Fitting an antibody to the helical face of a monooxygenase

A helical surface that mixes greasy side chains with amides and charges poses a chemical problem: a binder must cover the nonpolar parts without leaving polar groups buried and unpartnered. Here that surface belongs to an antibiotic biosynthesis monooxygenase from Ktedonobacterales, and the binder is an antibody Fv. Nothing here is measured at the bench; all structures and binding effects are computed predictions.

Target sequence: MIIVVFKHRPRAGVNLQEYDQFIKDLYLLGKQIPGFLSVSEYSAENGDRVAIEHFATMQALEQWRAFPEHIRMIQLGWERFYGSYTAQVCTTVSSVSWSVDSPVVKEEKG

Starting design: VH: EVQLVQSGAEVKKPGSSVKVSCKASGYTFTYYFMHWVRQAPGQGLEWIGYILPYEDKIKYAQKFQGRVTLTSDKSTSTAYMELSSLRSEDTAVYYCARDGLLPFVPGVWGQGTTVTVSS VL: DIQMTQSPSSLSASVGDRVTITCRASEHKRIQVSWYQQKPGKVPKLLIYNANNLEEGVPSRFSGSGSGTDFTLTISSLQPEDVATYYCQHYNIDGNTFGQGTRLEIK

The two are predicted to dock like this:
């Protein structure tokens, strides 16, 4: 399991509705990659955004980075949308989950 | 670890061609841009072009358009740069360089291949 | 192709000096800028990407700035090991261009 923490901030003066649509379109595109498992998006009050991306393998992440339409969207982000960003590539050491609405039954590491 | 190992030095006559190889290891070859950059003796860096093996996406600097051909062999993880119609001003060290964390930004460099063009 | 014009072509400075190298792009749009250090006999080393982001492992005395067509590399307090040739580079999906380089020496 490869996790990417993509922290990003809109460019000053950008239309935030267009920014949010750009990010939505980016991850709709990402779903075409075999082994792109999920993405969760978060916004902070200060305007920072975080996407948590899950990939089955490093090769799936590499394929996403090389995907032609993703490369074009990286360029578009530089031209119009991003004020700043960072990306951290991580591996899962351990995980646990809990929900008030569903009891924990059994967890499998994998 | 990522390694780029280039072919050995070459001495060529004007009007001939040279083909430099760059063997990659330590990463998934097809998913990274490979750049080619040269440096003439005592001179600055000069970008030649890039190739993305995944789709054979290629760009050349305008100066080299028509004389350079970039190729790759995915089965051997090897990139190639061929420069034709050699002249004395093509004497340089030729580098391959893979992208770093950002696309289009050369980050990992090969050791360089010296090409000398003389009569 | 976008041209990158670097200045000065060479300079000498003393240890502890603030050093500034500039780079001007021929066009404004679709440009990202990096800075490289090349020591004699060595391959280039990336210092700065996206105009002002320090590459991991690069000393904090190096910084980059710039907007529009004008970009600057600054060394806040020159050290002996900073003797090198410095290159700016523009990059994008359409290609790359290096500046002609700035040779930095210690007085």
């Amino acid at each position: 399991m490869i996790i990417v923490v993509f922290k990003h901030r809109p460019r000053a003066g950008v239309n935030l509705q267009e920014y949010d649509q750009f990010i939505k379109d980016l991850y709709l595109l990402g779903k075409q990659i075999p082994g792109f498992l999920s993405v969760s998006e978060y916004s902070a009050e200060n305007g920072d955004r975080v996407a948590i991306e899950h990939f089955a393998t490093m090769q799936a992440l590499e394929q996403w980075r090389a995907f032609p339409e993703h490369i074009r969207m990286i360029q578009l982000g530089w031209e119009r949308f991003y004020g700043s960003y960072t990306a951290q590539v991580c591996t899962t050491v351990s995980s646990v989950s809990w929900s008030v609405d569903s009891p924990v039954v059994k967890e499998e590491k994998g | 670890e990522v390694q780029l190992v280039q072919s050995g030095a070459e001495v060529k006559k004007p009007g001939s061609s040279v083909k430099v190889s760059c063997k990659a290891s330590g990463y998934t070859f097809t998913y990274y841009f490979m750049h080619w950059v040269r440096q003439a003796p005592g001179q600055g860096l000069e970008w030649i072009g890039y190739i993305l093996p995944y789709e054979d996406k290629i760009k050349y600097a305008q100066k080299f358009q028509g004389r350079v051909t970039l190729t790759s062999d995915k089965s051997t993880s090897t990139a190639y740069m061929e420069l034709s119609s050699l002249r004395s001003e093509d004497t340089a060290v030729y580098y391959c360089a893979r992208d770093g964390l950002l696309p289009f930004v050369p980050g990992v460099w090969g050791q360089g291949t010296t090409v000398t063009v003389s009569s | 192709d976008i041209q990158m014009t670097q200045s000065p072509s060479s300079l000498s400075a003393s240890v502890g000096d603030r050093v500034t190298i500039t780079c001007r792009a021929s066009e404004h749009k679709r440009i990202q800028v990096s800075w490289y250090q090349q020591k004699p006999g060595k391959v280039p080393k990336l210092l700065i990407y996206n105009a002002n982001n320090l590459e991991e492992g690069v000393p904090s005395r190096f910084s980059g700035s710039g907007s529009g067509t004008d970009f600057t590399l600054t060394i806040s307090s020159l050290q002996p090991e900073d003797v090198a040739t410095y290159y700016c580079q523009h990059y994008n999906i359409d290609g790359n261009t290096f500046g002609q380089g700035t040779r930095l020496e210690i007085k």

Binder residues are labelled heavy or light and numbered sequentially along each chain, not by an antibody scheme. Each mutant is made from, and compared with, the best design so far, called the reference.

1. Heavy F33Y alters a ring that rests on target Ile71, and light R30H replaces an arginine salt-bridged to target Glu79. Do these edits loosen the predicted hold? Yes, greatly, and the starting design remains the reference. The mutant has no reliable pose. A hydroxyl beside a nonpolar side chain or the loss of a charge pair could be responsible, but this mutant cannot separate them.

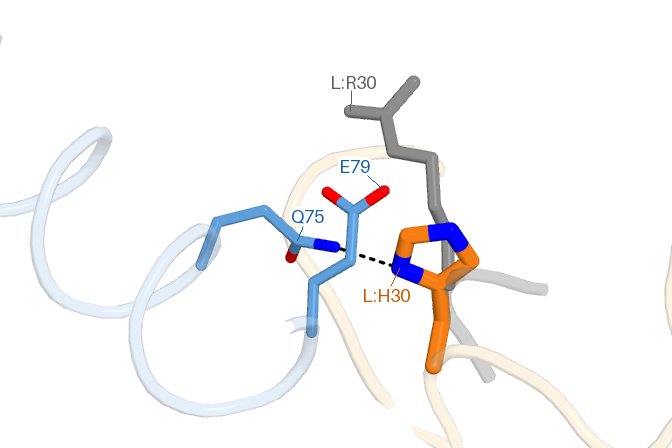
Light R30H is shown near target Gln75 and Glu79, with the old side chain gray, the new one orange and target residues blue. Throughout, dashed lines are the polar contacts of just the one model drawn; the text goes by what most predictions agree on, which may be fewer bonds.

2. Light Y91L replaces a ring lying against target Trp78, while light N92Q lengthens a residue that grazes target Gln75 and Trp78. Could the pair boost predicted binding? No, it is predicted to reduce binding sharply, and both edits are dropped. No dependable placement emerges. Leucine may be a poor substitute for a flat ring against tryptophan, though the longer amide may also matter.

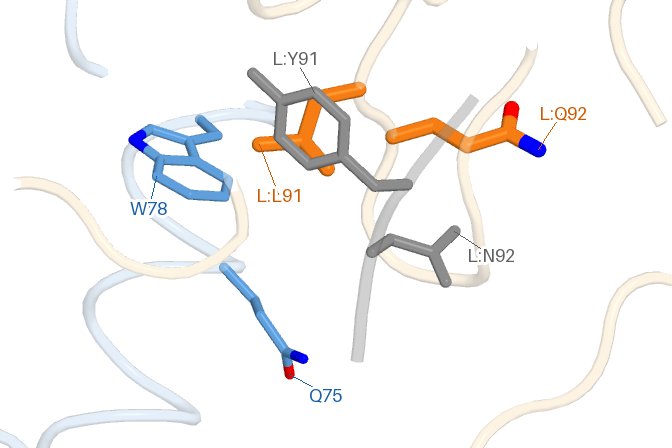
Light Y91L and N92Q are shown with target Gln75 and Trp78.

3. Heavy E55L removes an acid that lies against target Pro68, and light Q32Y replaces an amide resting on target Trp78. Is this mutant predicted to bind worse than the reference? Yes, far worse, so it is set aside. Its pose is uncertain. Although leucine against proline and tyrosine against tryptophan sound compatible, either might have the wrong shape for the space.

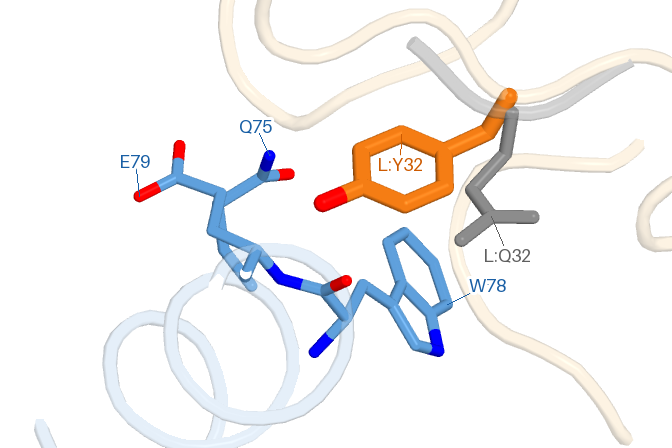
Light Q32Y is overlaid on the reference pose, near target Gln75, Trp78 and Glu79.

4. Heavy Y32M replaces a tyrosine that packs against and hydrogen-bonds to target Glu62; heavy P103G removes a proline touching target Ile74. Can this mutant out-bind the reference? No, it is predicted to fall far short and is discarded. It finds no convincing pose. Methionine lacks the hydroxyl, and glycine makes CDR-H3 more flexible, so either edit could be costly.

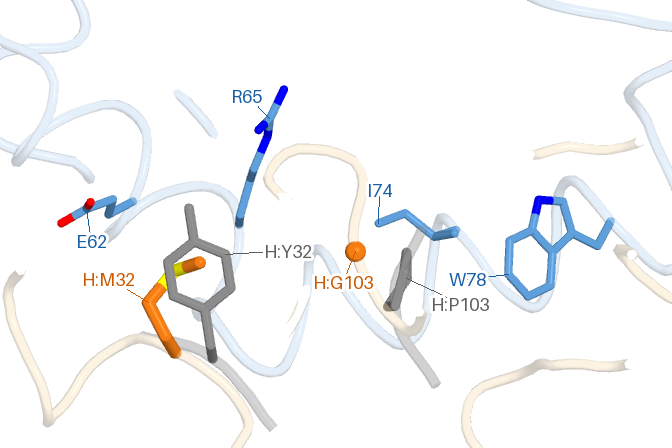
Heavy Y32M and P103G are shown with target Glu62, Arg65, Ile74 and Trp78.

5. Heavy Y31Q and heavy F33T replace two CDR-H1 rings, the first covering target Glu62, Gln63 and Ala66, the second target Ile71. What is the expected affinity change? A large decrease, so neither edit is kept. The mutant cannot be placed with confidence. Both replacements are smaller and more polar, which plausibly costs packing surface, but their separate effects are unknown.

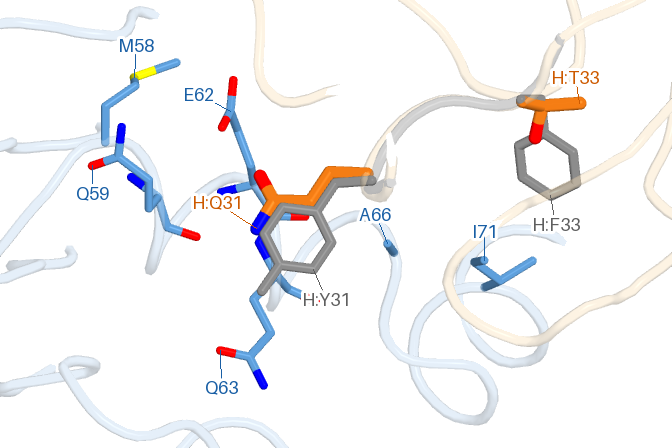
Heavy Y31Q and F33T are overlaid on the reference pose, near target Glu62, Gln63, Ala66 and Ile71.

6. Heavy Y31D, on its own, puts an acid in place of the ring over target Glu62, Gln63 and Ala66. Which is predicted to bind more strongly, mutant or reference? The reference, by a wide margin, and it stays. With no trustworthy pose to inspect, a reasonable inference is that aspartate covers too little surface and brings negative charge close to target Glu62.

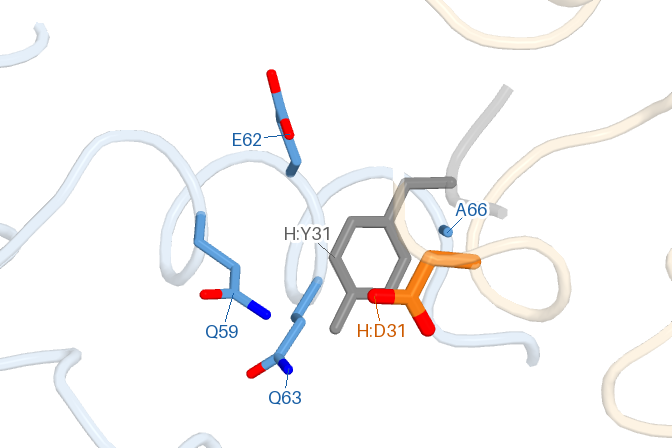
Heavy Y31D is shown with target Gln59, Glu62, Gln63 and Ala66.

7. Heavy F33N exchanges the phenyl ring on target Ile71 for a short amide. Does this weaken the modelled grip? Yes, severely, and the edit is dropped. The binder has no well-defined position. An isoleucine side chain offers an amide no hydrogen-bond partner, so the edit probably gives up nonpolar contact for nothing in return.

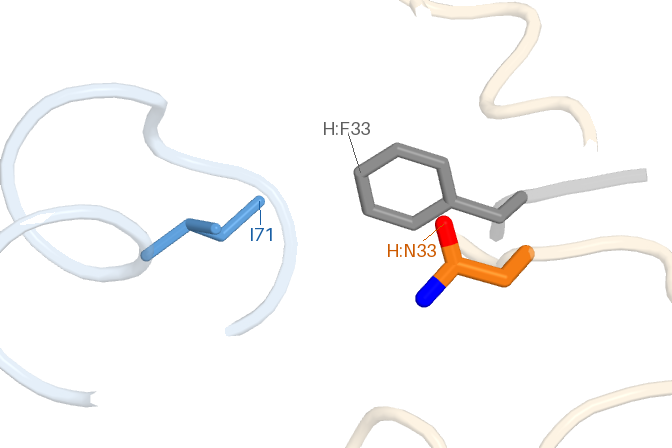
Heavy F33N is shown beside target Ile71.

8. Heavy Y32D replaces the tyrosine that touches target Glu62 and hydrogen-bonds to it. Could this strengthen modelled binding? No, predicted binding falls steeply, and the reference is unchanged. The pose is unreliable. Aspartate is short, would normally donate no hydrogen bond, and may repel the glutamate. Like methionine in mutant 4, it cannot supply a ring tipped with a donor.

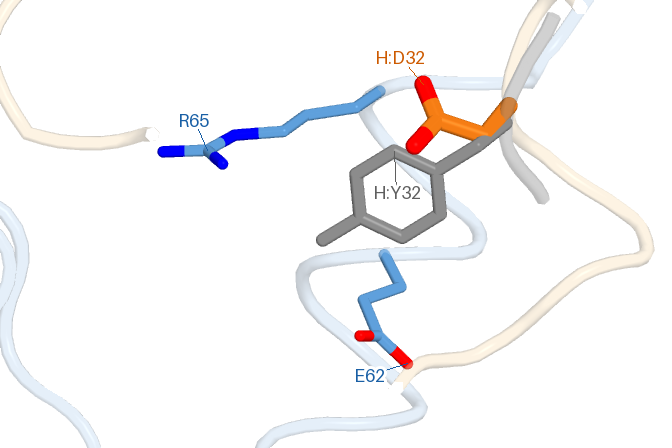
Heavy Y32D is overlaid on the reference pose, near target Glu62 and Arg65.

9. Heavy F33Y, now alone, adds just a hydroxyl to the ring on target Ile71. Is the mutant a poorer binder than the reference? Yes, a much poorer one by prediction, and it is rejected. No credible pose is found, perhaps because the hydroxyl lacks room or a partner. This edit is enough to account for mutant 1, leaving the effect of light R30H unknown.

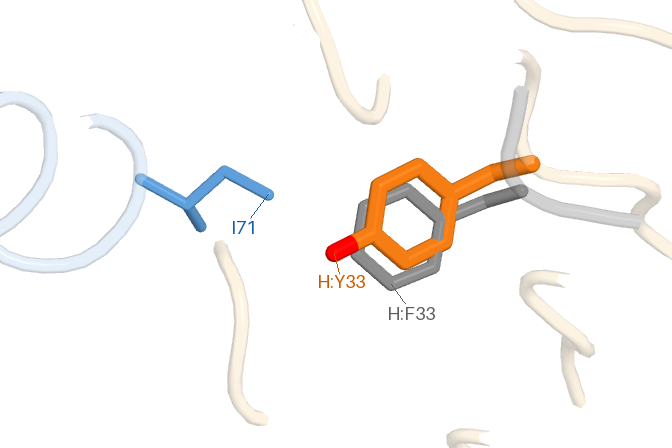
Heavy F33Y is shown beside target Ile71.

10. Heavy Y31F takes the hydroxyl off the ring over target Glu62, Gln63 and Ala66, and light Q32F replaces the amide on target Trp78. Can the pair beat the reference? No, its computed binding falls well short, and both are dropped. Its placement is unresolved. The hydroxyl may matter on this polar patch, or, as may be true of mutant 3, a ring may not fit at light 32.

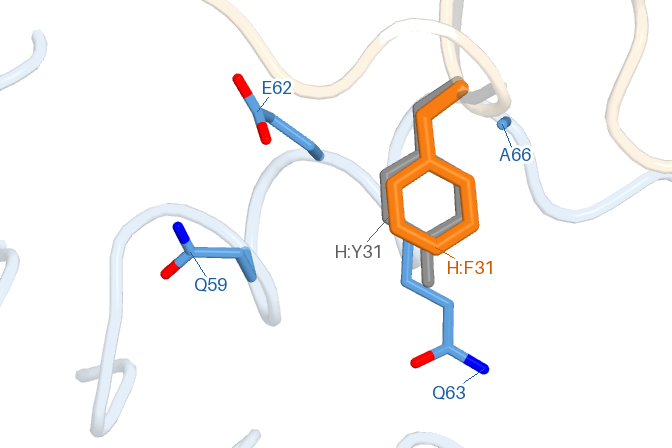
Heavy Y31F is shown with target Gln59, Glu62, Gln63 and Ala66.

11. Heavy Y54W enlarges a CDR-H2 ring that only brushes target Gln63, Ala66 and Pro68. What change in affinity is expected? A decrease, so tyrosine stays. The tryptophan packs against those residues and also target Phe67. These fuller contacts do not explain the loss; the bulkier ring might carry a cost in fit.

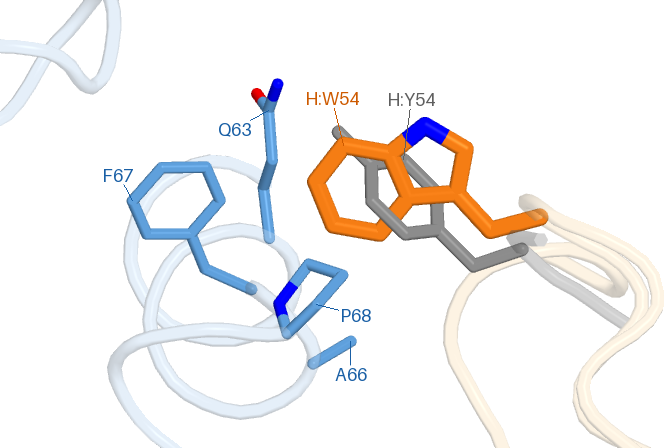
Heavy Y54W is shown with target Gln63, Ala66, Phe67 and Pro68.

12. Light I93N replaces an isoleucine that packs against target Ile71 and Gln75 and makes a backbone hydrogen bond to the latter. Which ranks higher for predicted binding? The reference, which is retained. Asparagine touches and hydrogen-bonds to target Gln75, and heavy Gly100 gains a backbone hydrogen bond to target Arg65. Contact with target Ile71 disappears, however, suggesting that the polar gains do not repay the lost nonpolar packing.

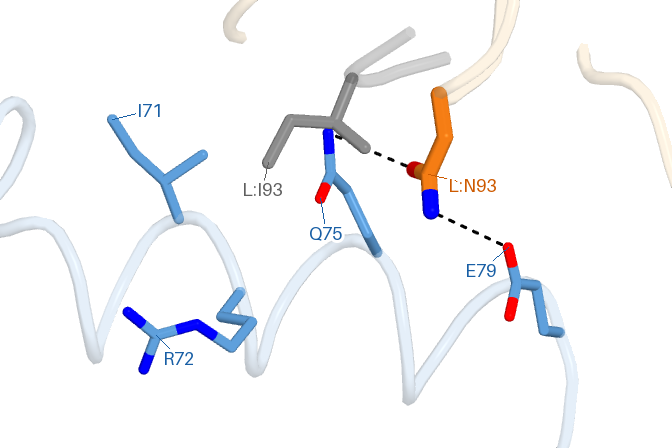
Light I93N is shown with target Ile71, Arg72, Gln75 and Glu79.

13. Heavy F104W enlarges the CDR-H3 ring that lies against target Ile71 and Trp78. Does this reduce the predicted hold? No, the modelled hold is about the same, and the reference keeps its place. Tryptophan touches the same residues. This position apparently has room for a larger aromatic group but gains nothing from it.

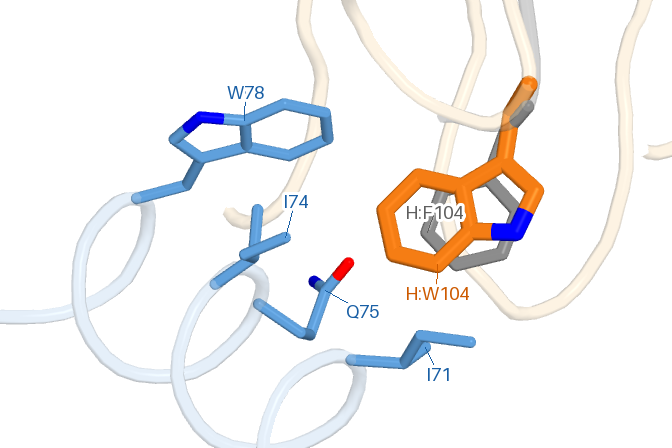
Heavy F104W is shown with target Ile71, Ile74, Gln75 and Trp78.

14. Heavy E55Q neutralizes the acid against target Pro68, and light R30G removes the arginine that packs against and ion-pairs with target Glu79. Could these edits boost predicted binding? Yes, computed binding improves, and this mutant becomes the reference. Heavy Gln55 still rests on the proline, while light Gly30 makes no lasting target contact. A neutral amide may be easier to bury, or glycine may relax CDR-L1; neither edit can be credited alone. The salt bridge is dispensable in this combination.

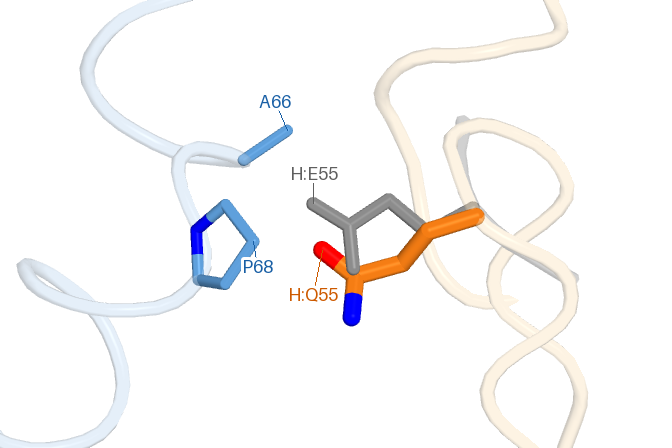
Heavy E55Q is shown with target Ala66 and Pro68.

15. Heavy F33W enlarges the ring on target Ile71, and light N50I replaces an amide that skims target Tyr85. Is the mutant expected to bind worse than the reference? Yes, much worse, and neither edit is carried forward. Tryptophan still meets target Ile71, and light Ile50 grazes target Trp78 and Tyr85. Heavy Tyr32 now touches target Arg65, heavy Asp99 forms a salt bridge with that arginine, and heavy Pro103 reaches target Ile71. These gains leave the loss unexplained. Crowding at heavy 33 would fit the tyrosine result, but the light edit may contribute.

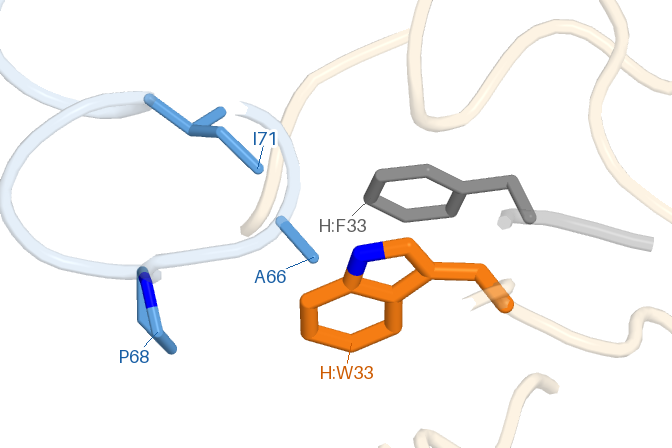
Heavy F33W is shown with target Ala66, Pro68 and Ile71.

16. Heavy K57Q replaces a CDR-H2 lysine that has no persistent contact with the target. Can this mutant out-bind the reference? Yes, it is predicted to, and it becomes the new reference. Glutamine hydrogen-bonds to the backbone of target Ala66 and packs against target Pro68, while heavy Tyr54 gains contact with target Phe67. The neutral amide seems to suit this backbone edge and may help seat the whole loop.

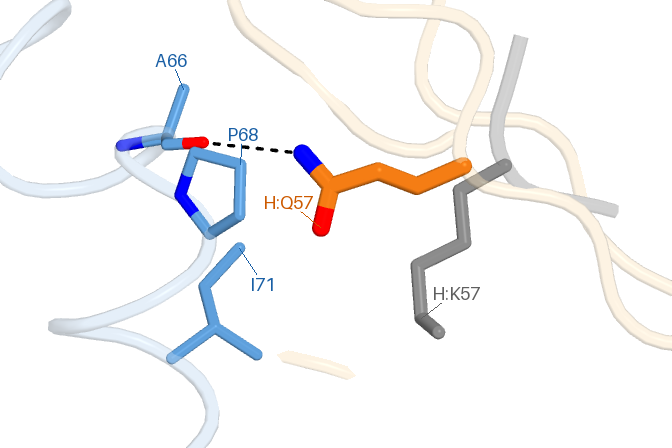
Heavy K57Q is shown with target Ala66, Pro68 and Ile71.

17. Heavy Y31F removes the hydroxyl from the ring over target Glu62, Gln63 and Ala66, this time with light Q32Y replacing the amide on target Trp78. What is the expected effect on affinity? A large decrease, so both are discarded. Phenylalanine keeps the old contacts, and the new tyrosine packs on target Trp78 and hydrogen-bonds to the backbone of target Trp78 and Glu79. Those contacts do not account for the drop. Each edit also appears in an earlier poor mutant, but neither is tested alone.

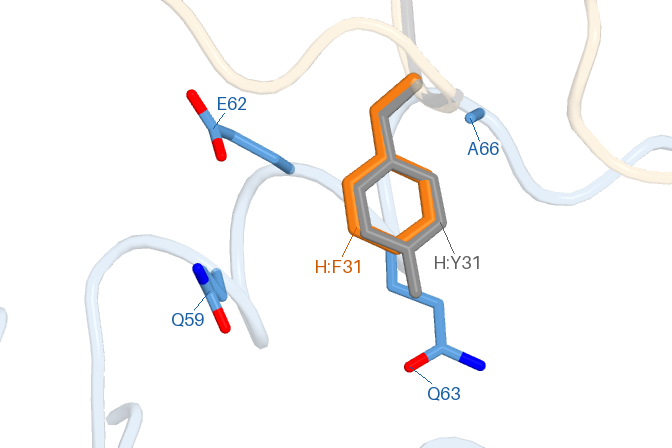
Heavy Y31F is shown near target Gln59, Glu62, Gln63 and Ala66.

18. Heavy Y54N shrinks a ring that now packs against target Gln63, Ala66, Phe67 and Pro68. Which is the stronger predicted binder, mutant or reference? The reference, by far, and it stands. Asparagine keeps no steady hold on the target, and heavy Gln57 loses both its hydrogen bond and its packing, although light Asn50 gains a hydrogen bond to target Tyr85. The ring probably supports its neighbor. Since tryptophan also fares worse here, tyrosine may be about the right size.

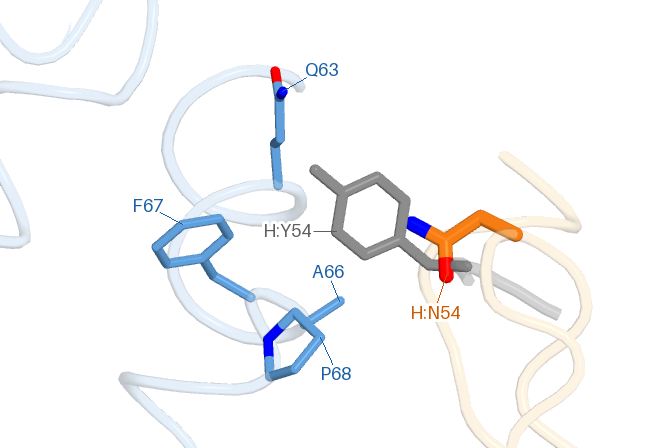
Heavy Y54N is shown with target Gln63, Ala66, Phe67 and Pro68.

The best design overall is mutant 16, which carries heavy E55Q, heavy K57Q and light R30G. It is predicted to bind far better than the starting design, with moderate confidence in the modelled interface.

Final design: VH: EVQLVQSGAEVKKPGSSVKVSCKASGYTFTYYFMHWVRQAPGQGLEWIGYILPYQDQIKYAQKFQGRVTLTSDKSTSTAYMELSSLRSEDTAVYYCARDGLLPFVPGVWGQGTTVTVSS VL: DIQMTQSPSSLSASVGDRVTITCRASEHKGIQVSWYQQKPGKVPKLLIYNANNLEEGVPSRFSGSGSGTDFTLTISSLQPEDVATYYCQHYNIDGNTFGQGTRLEIK

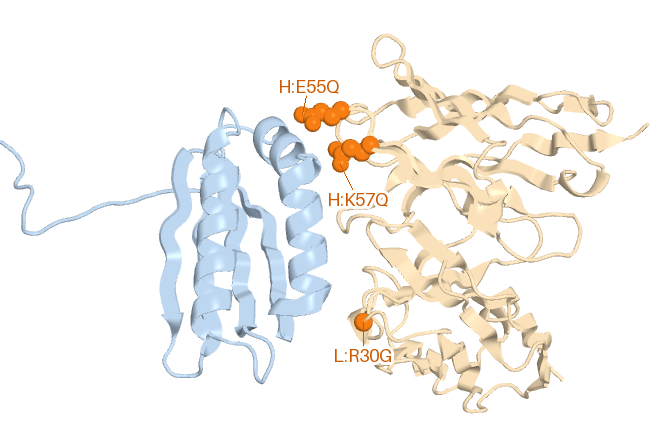
The final complex is shown with the target pale blue, the binder pale orange and side chains that differ from the start as orange spheres.

What does this target want from a binder? Around target Ile71, Ile74 and Trp78, the predictions favor closely fitted nonpolar surface: phenylalanine at heavy 33, isoleucine at light 93, and phenylalanine or tryptophan at heavy 104. Heavy Pro103, light Tyr91 and light Gln32 complete this patch, though they are changed only in pairs.

Near target Glu62, the predictions favor tyrosines at heavy 31 and 32, the first for coverage and the second for packing and a hydrogen bond; heavy Thr28 also bonds to this glutamate. From target Ala66 to Pro68, they favor tyrosine at heavy 54 beside glutamine at heavy 57. Glutamine at heavy 55 and glycine at light 30 are supported only together.

The predictions argue against acids at heavy 31 or 32, asparagine at heavy 33, heavy 54 or light 93, and extra bulk at heavy 33 or 54. Every mutant with a ring at light 32 also fares badly, though always with another edit present. Added contacts alone do not guarantee better predicted binding.